# Side-chain changes in a minibinder against a polymerase beta nucleotidyltransferase domain-containing protein

A largely helical protein surface that mixes aromatic and aliphatic side chains with charged ones poses a double chemical problem. A binder must cover the nonpolar groups closely enough to exclude water, while offering partners to any polar groups it buries along the way. The site considered here is of this kind. It belongs to a polymerase beta nucleotidyltransferase domain-containing protein, of which the sequence shown may be a single domain.

Target sequence: MIEEVVEELKLYPWIIAVYLFGSQATGKAKPYSDYDICVITEPKITKAQRREILSFSSRKIDISIFWDLPIYIRFRVLSEGKPLFVRDEKKLHRIKARAFKEYWDFKPLLERHLKRVLSNV

Starting minibinder, 85 residues: SEEKDRAFAAVLDQYESDFSGPIPRFSSPDNVDIAEKIADKKFGKLRRLMEKYGASEEVVEKYSEVRERLSRVMEERREKLAAQQ

Modelled complex:
């Protein structure tokens, strides 16, 4: 079932990778999905390309486009998900490095407090 | 000062929590390498601030202890993930 969807997605040269991830892991509670699939595309795709990817969604399969996801979900896909297909490992590595950096940079509360304390000394 | 030292210690504790968390966010060795590089950069910046603003010996020791614990965590995760192939 999901194997057939992945084989079809492989036909699109602008798809860099396809990941399986869980709805609980993403923080987007979709209680009915058995399979949460994230498609990592080239950063810029057309509306037609987007529509084509999303058309693979069904009752059992929930398709997400990586670039449409919030930072914390992108992190969970890449850190907790399983790659089902990877076209370009070097591009994927750079995407992972950027996503992880954005995630950890997003939580700077104590760093900002430290900077305030140091500026008073 | 105590306020400065507490602020440094709090950031050290936060970094340890961020990079050694019990959540399975290191599902492959590649992810561990990426996380470690990000951690190294953050700890390096923090170390530079500690030197510039004169962190106490107690805070410097804590820095070293946290770094050692995280190094062990990263290695353990690599070993576990390699065994799971």
């Amino acid at each position: 079932m999901i194997e057939e969807v992945v084989e079809e997605l492989k036909l699109y040269p602008w798809i860099i990778a396809v990941y399986l991830f869980g709805s609980q892991a993403t923080g987007k509670a979709k209680p009915y999905s058995d399979y949460d699939i994230c498609v990592i595309t080239e950063p810029k795709i057309t509306k037609a390309q987007r529509r084509e990817i999303l058309s693979f969604s069904s009752r059992k399969i929930d398709i997400s486009i990586f670039w449409d996801l919030p930072i914390y979900i992108r992190f969970r896909v890449l850190s907790e998900g399983k790659p089902l297909f990877v076209r370009d490992e070097k591009k994927l590595h750079r995407i992972k490095a950027r996503a992880f950096k954005e995630y950890w940079d997003f939580k700077p509360l104590l760093e900002r407090h430290l900077k305030r304390v140091l500026s008073n000394v | 000062s105590e306020e400065k030292d507490r602020a440094f210690a709090a950031v050290l504790d936060q970094y340890e929590s961020d990079f050694s968390g019990p959540i399975p966010r290191f599902s492959s060795p590649d992810n561990v390498d990426i996380a470690e590089k990000i951690a190294d950069k953050k700890f390096g910046k923090l170390r530079r601030l500690m030197e510039k603003y004169g962190a106490s010996e107690e805070v410097v020791e804590k820095y070293s202890e946290v770094r050692e614990r995280l190094s062990r965590v990263m290695e353990e995760r690599r070993e576990k993930l390699a065994a799971q192939q």

Structures and outcomes alike are computational: a model's prediction, not an assay, decides how each variant is labelled. Mutations are always in the binder, and each variant is compared with the parent sequence, meaning the best design up to that point.

## Y15M, D18E and N31S

In the binder's first helix, Tyr15 hydrogen-bonds to target Glu111 and Asp18 rests against target Trp104. In its second, Asn31 hydrogen-bonds to the target's Lys96 and Leu78 backbone and touches Phe100. Together, the mutations are predicted to make the binder bind far worse, and they are discarded. The model finds no reliable placement for the variant. Lost hydrogen bonds may contribute, but the three effects cannot be separated.

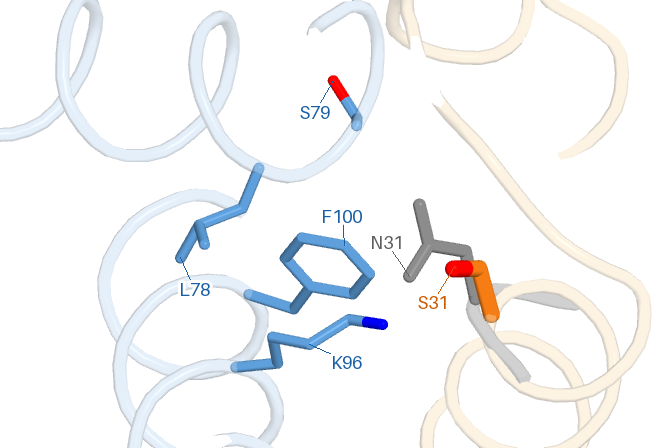
N31S, with the variant laid onto the parent's pose, showing the old side chain in gray, the new one in orange, and target Leu78, Ser79, Lys96 and Phe100 in blue. These views use one predicted model apiece and draw its polar contacts as dashes; only those that persist from model to model count as bonds in the text.

## R25K

Binder Arg25, at the end of the first helix, only grazes target Ser79 and Glu80. What R25K does to predicted binding is essentially nothing, and the parent sequence stands. The lysine has no consistent target partner, so exchanging one positive side chain for another presumably gives up little.

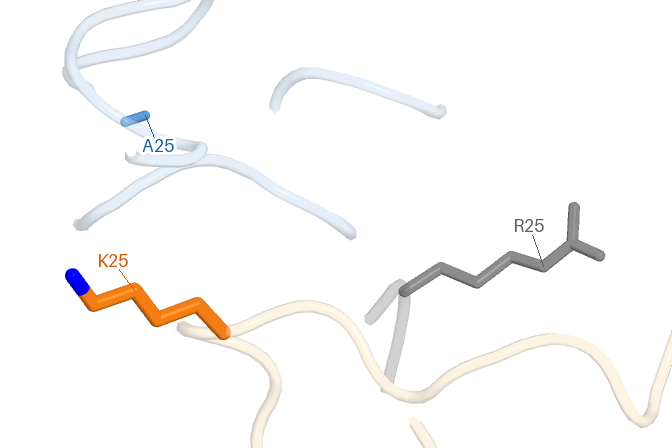
R25K, with the old binder laid onto the new pose and target Ala25 drawn.

## S27G, N31S and L49P

Binder Ser27, in the loop between the first two helices, hydrogen-bonds to the backbone of target Ser79. In the second helix, Asn31 engages target Leu78, Lys96 and Phe100, and Leu49 lies against target Leu118. The variant is annotated as strongly affinity-lowering in the prediction and is dropped. No dependable complex emerges. Glycine could loosen the loop, serine could fall short of the asparagine's partners, and proline could distort the helix, but none is tested alone.

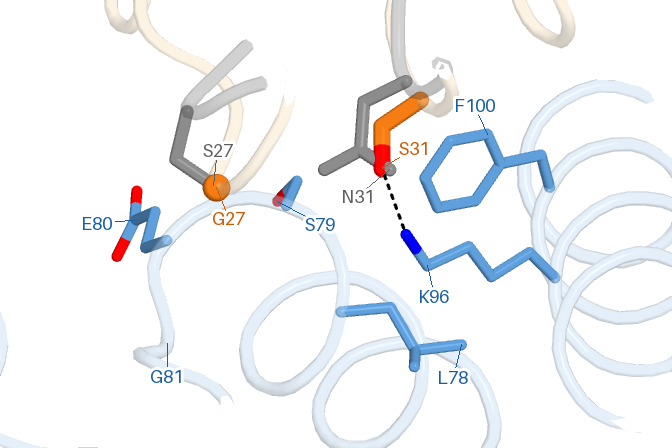
N31S and S27G beside target Leu78, Ser79, Glu80, Gly81, Lys96 and Phe100.

## K4E, A10F and V11Y

Along the binder's first helix, Lys4 contacts target Leu118, Ala10 brushes target Leu110, and Val11 sits among target Leu110, Glu111 and Leu114. This variant loses much of its predicted affinity and is not retained. Its position on the target is uncertain. Two new aromatic rings may crowd the meeting of the helices, although the charge reversal could also matter.

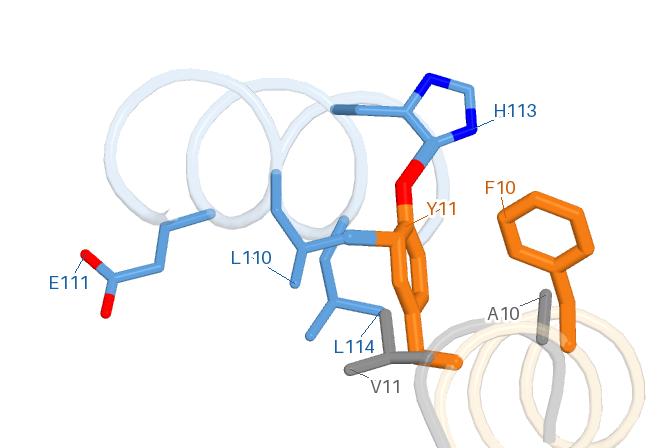
V11Y and A10F with target Leu110, Glu111, His113 and Leu114.

## D18S

Binder Asp18, which lies against target Trp104, here becomes serine with no other change. Per the model, binding moves sharply downward, so the parent sequence stays. The variant cannot be placed with confidence, which leaves no contacts to explain the size of the loss.

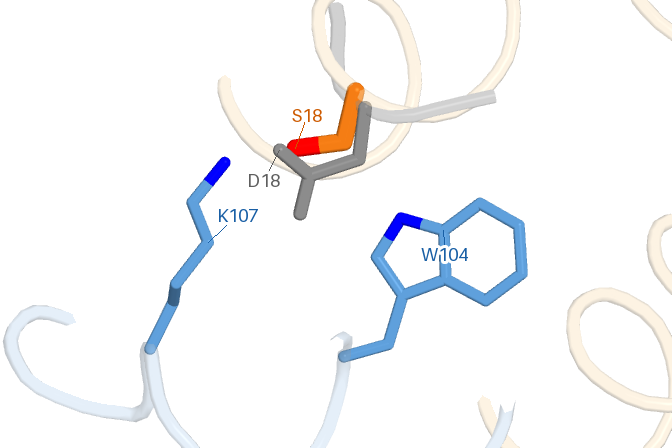
D18S, with the variant laid onto the parent's pose, near target Trp104 and Lys107.

## D18S, P22A and R25K

These mutations fall in the latter part of the binder's first helix, where Asp18 touches target Trp104, Pro22 has no stable partner, and Arg25 skims target Ser79 and Glu80. The combination is predicted to make the binder bind far better, and it becomes the parent sequence.

Ser18 now hydrogen-bonds to target Trp104, Ala22 meets target Phe75, and Lys25 lies against target Glu80. Elsewhere in the binder, Phe26 gains contact with target Phe75, and Lys42 hydrogen-bonds to the backbone of target Trp104. Proline lacks the amide hydrogen that a regular helix uses, so its removal may let this segment settle against the target's rings. Yet P22A is never tested alone, and the gain belongs to the combination. Since D18S by itself is damaging and R25K neutral, the value of a mutation evidently depends on its neighbours.

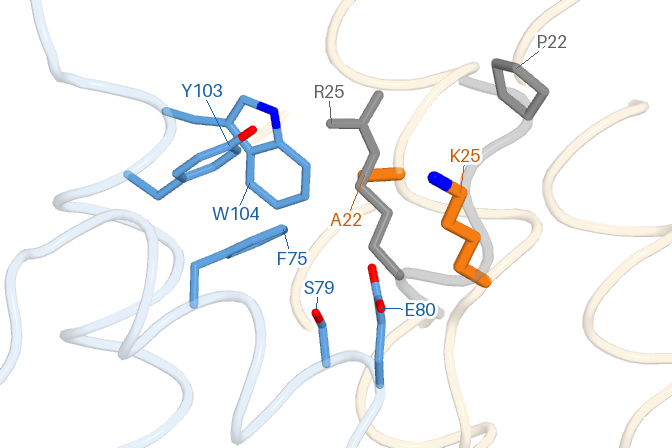
R25K and P22A with target Phe75, Ser79, Glu80, Tyr103 and Trp104.

## Q14S

In the new parent sequence, binder Gln14 reaches from the first helix to target Pro108 and Leu110. The effect of Q14S on modelled binding is to reduce it greatly, and glutamine is kept. No convincing bound arrangement remains. Serine is probably too short to supply the packing that glutamine, although polar, provides through its methylene groups.

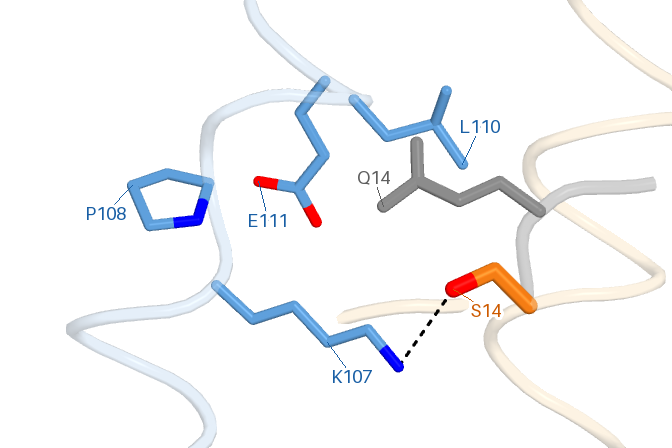
Q14S near target Lys107, Pro108, Leu110 and Glu111.

## N31H

Binder Asn31 now hydrogen-bonds to the target backbone at both Leu78 and Ser79, as well as to target Lys96, and touches target Phe100. Variant N31H is predicted to be strongly affinity-lowering and is rejected. Histidine leans on target His93 and Lys96 without making those hydrogen bonds. Binder Ala22 gains contact with target Trp104, but binder Lys42 loses its salt bridge to target Asp105, and binder Lys45 approaches the similarly charged target Lys115. The ring apparently cannot reproduce the compact amide's geometry.

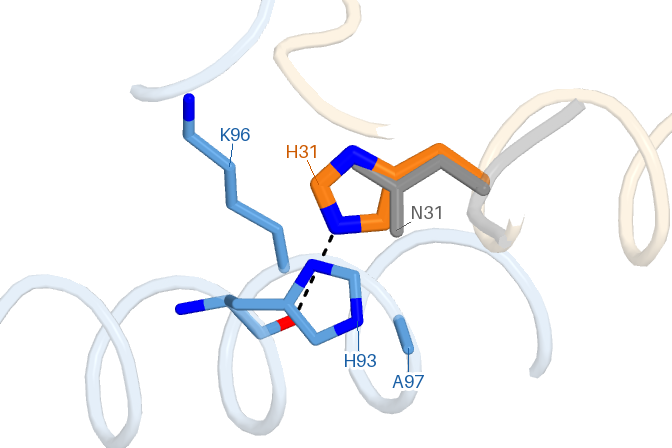
N31H, with the old binder laid onto the new pose, beside target His93, Lys96 and Ala97.

## F26M

Phe26, in the binder's loop, contacts target Phe75, Ser79 and Trp104. The F26M variant gains predicted affinity and becomes the parent sequence. Methionine keeps the contacts with target Phe75 and Ser79 and reaches Phe100 in place of Trp104. A flexible nonpolar chain may fit among these aromatic residues more easily than another rigid ring.

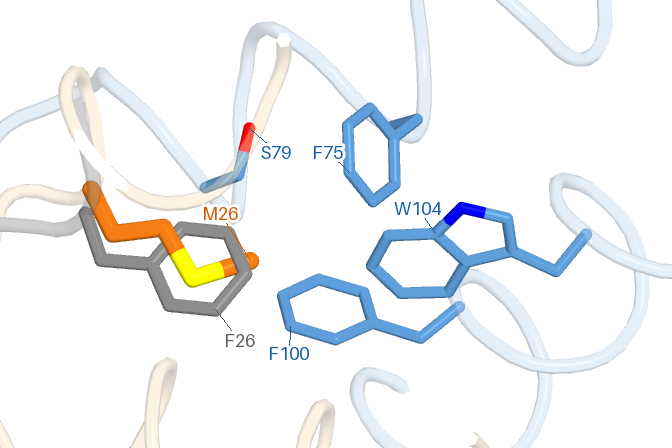
F26M among target Phe75, Ser79, Phe100 and Trp104.

## A35M

Ala35, in the binder's second helix, sets its methyl group against target Trp104. Computed binding after A35M moves steeply downward, and alanine stays. Methionine touches more of the target, namely Phe75, Phe100 and Trp104. However, binder Ser18 and Lys42 both lose their hydrogen bonds to Trp104, and binder Ile38 parts from target Lys101. The extra bulk seems to gain local contact at the expense of the surrounding fit.

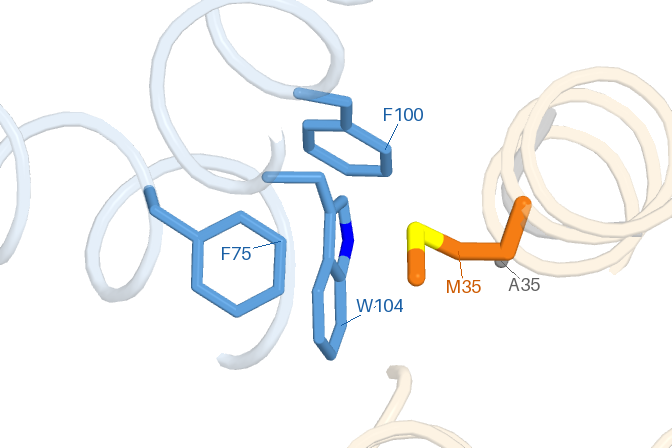
A35M with target Phe75, Phe100 and Trp104.

## Y53H

Further along the second helix, binder Tyr53 lies against target Leu118. With Y53H, the binder is expected to bind no differently, and the mutation is not adopted. Histidine touches the same leucine, suggesting that either ring suffices. Binder Lys4 picks up target Val117, while binder Asp30 loses a hydrogen bond to target His93.

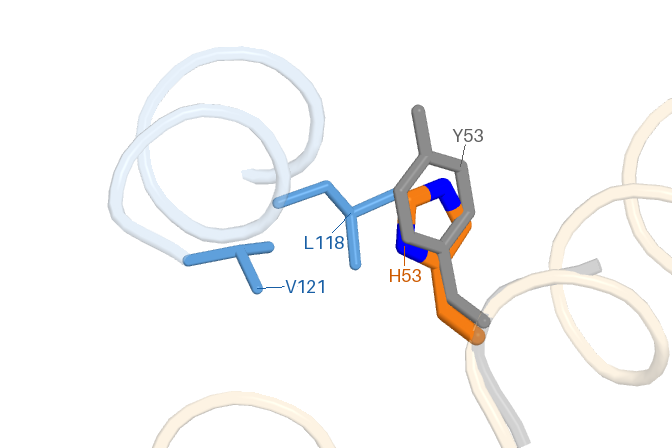
Y53H beside target Leu118 and Val121.

## E61R

Binder Glu61 belongs to the third helix and has no lasting contact with the target. E61R does essentially nothing to predicted binding, so the parent sequence is unchanged. Arginine also finds no partner, which probably explains why the charge reversal is tolerated. The bond from binder Asp30 to target His93 again disappears.

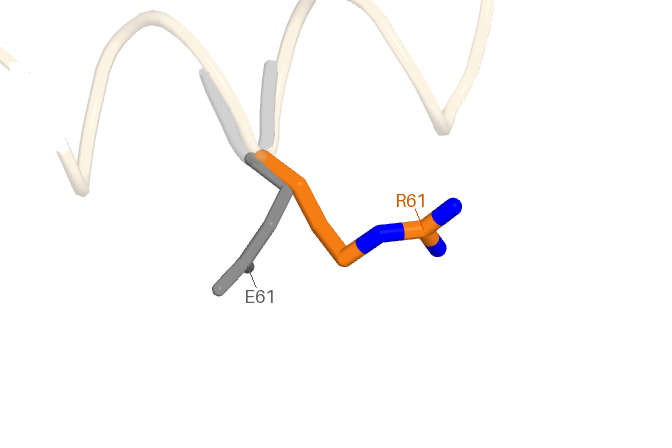
E61R, with no target residue close enough to be drawn.

## E3T

Near the start of the first helix, binder Glu3 touches target Val117. The model annotates variant E3T as affinity-preserving, and it is not carried forward. Threonine maintains the contact, which apparently needs no charge. Binder Asp30 once more loses its bond to target His93 at no evident cost.

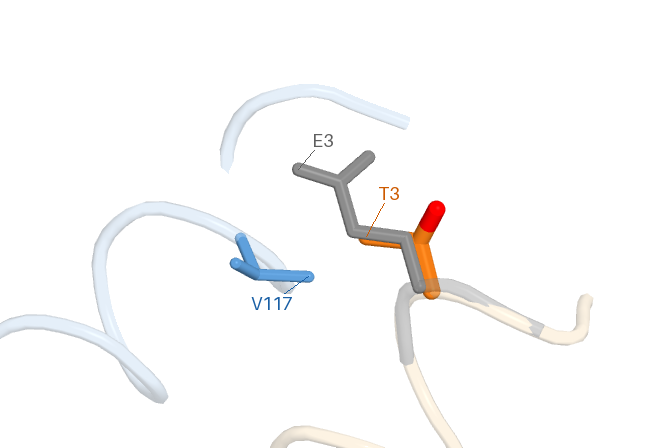
E3T next to target Val117.

## S27D

Binder Ser27 shares a backbone-to-backbone hydrogen bond with target Ser79, makes further bonds to the target backbone at Ser79 and Gly81, and touches target Glu80. The S27D variant suffers a large loss of predicted affinity and is discarded. The binder shifts, with aspartate now hydrogen-bonding to target His93 and forming a salt bridge with target Lys96. New contacts arise along the first helix, but binder Lys25 leaves target Glu80, and binder Met26 leaves target Phe75 and Ser79. A carboxylate cannot donate hydrogen bonds as a hydroxyl does and may be repelled by Glu80, which could account for the displacement.

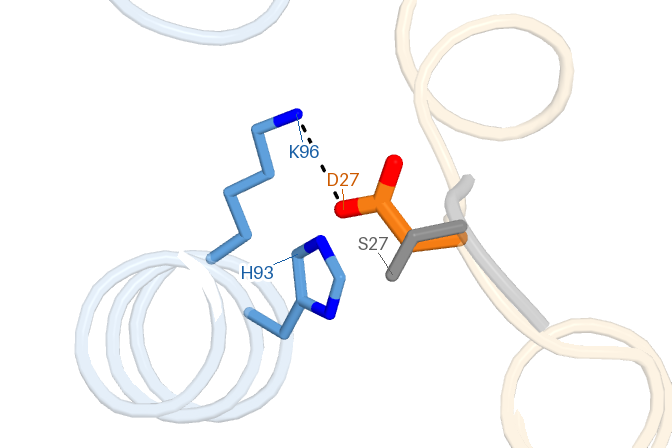
S27D, with the old binder laid onto the new pose, near target His93 and Lys96.

## S27H, I34S and K42F

Binder Ser27 holds the target backbone around Ser79. In the second helix, Ile34 nestles among target His93, Lys96, Ala97 and Phe100, while Lys42 engages target Trp104 and forms salt bridges with target Asp105 and Glu111. Per the model, binding moves far downward, and the parent sequence stands. No credible complex is found. Crowding at the loop, reduced nonpolar packing and lost charge pairing are all plausible causes that this variant cannot distinguish.

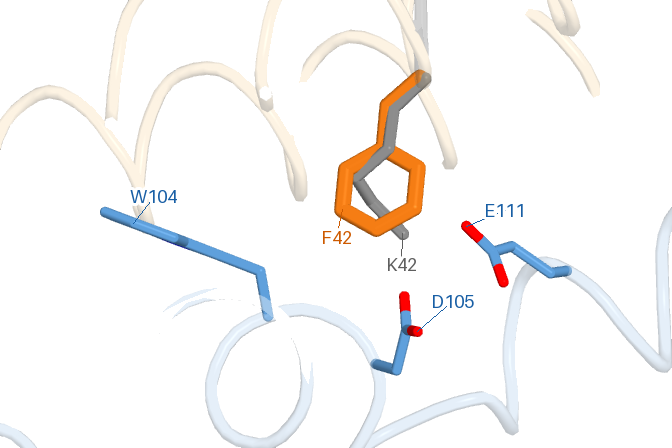
K42F, with the variant laid onto the parent's pose, beside target Trp104, Asp105 and Glu111.

## E75A

Binder Glu75, in the third helix, makes no regular contact with the target. E75A leaves the binder predicted to bind about as well as before, and it is not adopted. Alanine is likewise unengaged, as expected for a position outside the interface.

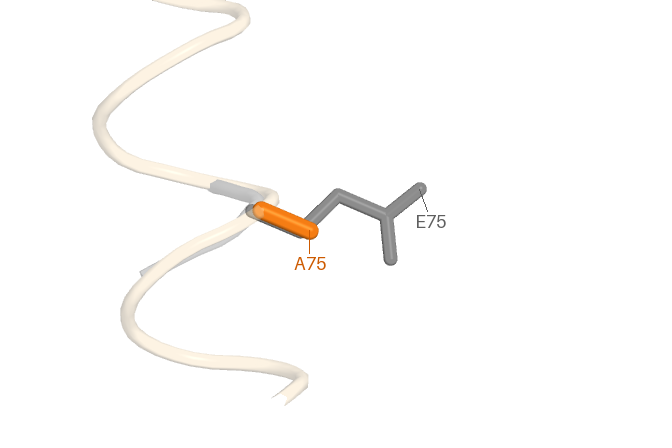
E75A, with no target residue near enough to appear.

## R48D

Binder Arg48 lies in the second helix and has no consistent target partner. R48D has essentially no effect on modelled binding, and the parent sequence keeps arginine. Aspartate forms no stable contact either, so charge here appears to matter little.

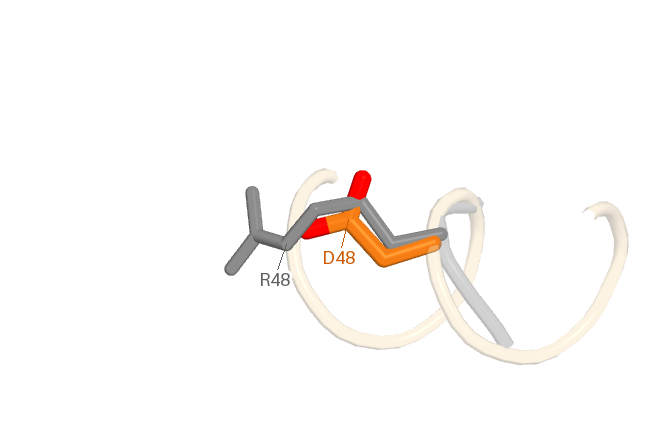
R48D, with no target residue within drawing range.

## K4G, F8A and S27A

In the binder's first helix, Lys4 touches target Leu118 and Phe8 covers target Leu114 and Leu118, while Ser27 in the loop bonds to target Ser79 and Gly81. The variant is predicted to be strongly affinity-lowering and is dropped. Gly4 scarcely reaches Leu118, Ala8 has no stable contact, and Ala27 keeps only the backbone-to-backbone bond with Ser79. Binder Glu3 also loses its packing on target Val117, and target Glu111 loses its contact with binder Val11 and its hydrogen bond to binder Tyr15. Both ends of the interface seem to loosen, although no single mutation can be blamed.

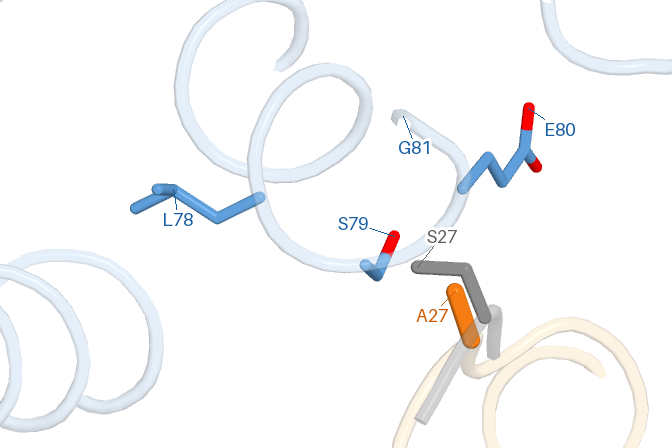
S27A with target Leu78, Ser79, Glu80 and Gly81.

## Y15W

Binder Tyr15 lies against target Glu111 and hydrogen-bonds to it. The Y15W variant keeps its predicted affinity but does not replace the parent sequence. Tryptophan makes both interactions, probably because it too combines an aromatic surface with a hydrogen-bond donor.

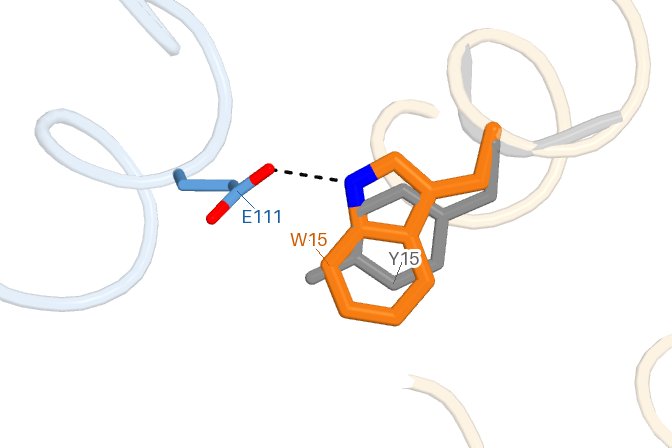
Y15W beside target Glu111.

## The resulting design and the preferences of the site

The best design carries D18S, P22A, R25K and F26M. It is predicted to bind far better than the starting minibinder, and its interface is modelled with confidence.

Final sequence: SEEKDRAFAAVLDQYESSFSGAIPKMSSPDNVDIAEKIADKKFGKLRRLMEKYGASEEVVEKYSEVRERLSRVMEERREKLAAQQ

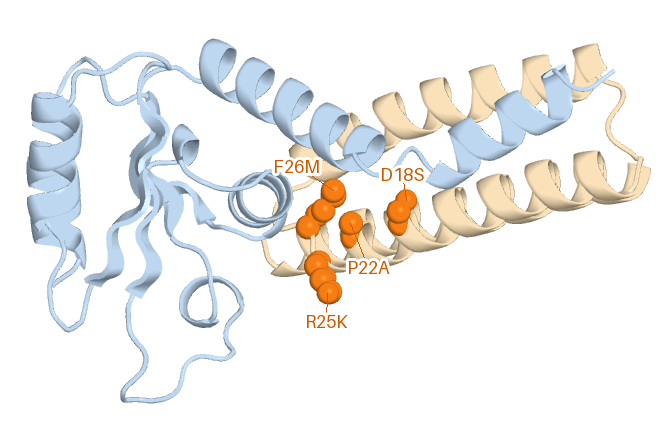
The whole final complex, with the target in pale blue, the binder in pale orange, and side chains that differ from the start as orange spheres.

Around target Phe75, Phe100 and Trp104, the predictions favor close fit over bulk. In the binder, this means flexible Met26, small Ala35, and Ser18, Ala22 and Lys25 taken as a set. Binder Phe19, Ile34 and Ile38 add nonpolar packing, and Lys42 pairs with target Asp105 and Glu111, although none of these four is varied alone.

Along the target backbone from Leu78 to Gly81, the predictions favor compact hydrogen-bonding side chains, namely binder Ser27 and Asn31. Against the target helix running from Leu110 to Leu118, they favor the reach of binder Gln14 and accept either tyrosine or tryptophan as a donor at position 15. Combined mutations suggest, less directly, that the binder's nonpolar Phe8 and Val11 should stay. Binder positions 3, 48, 53, 61 and 75 tolerate the replacements tried without benefiting from them.

The models disfavor a ring at binder position 31, a negative charge at 27, a long side chain at 35, a short one at 14, and Ser18 without its accompanying mutations. At this site, new contacts are not predicted to help when they displace the hydrogen bonds and packing already in place.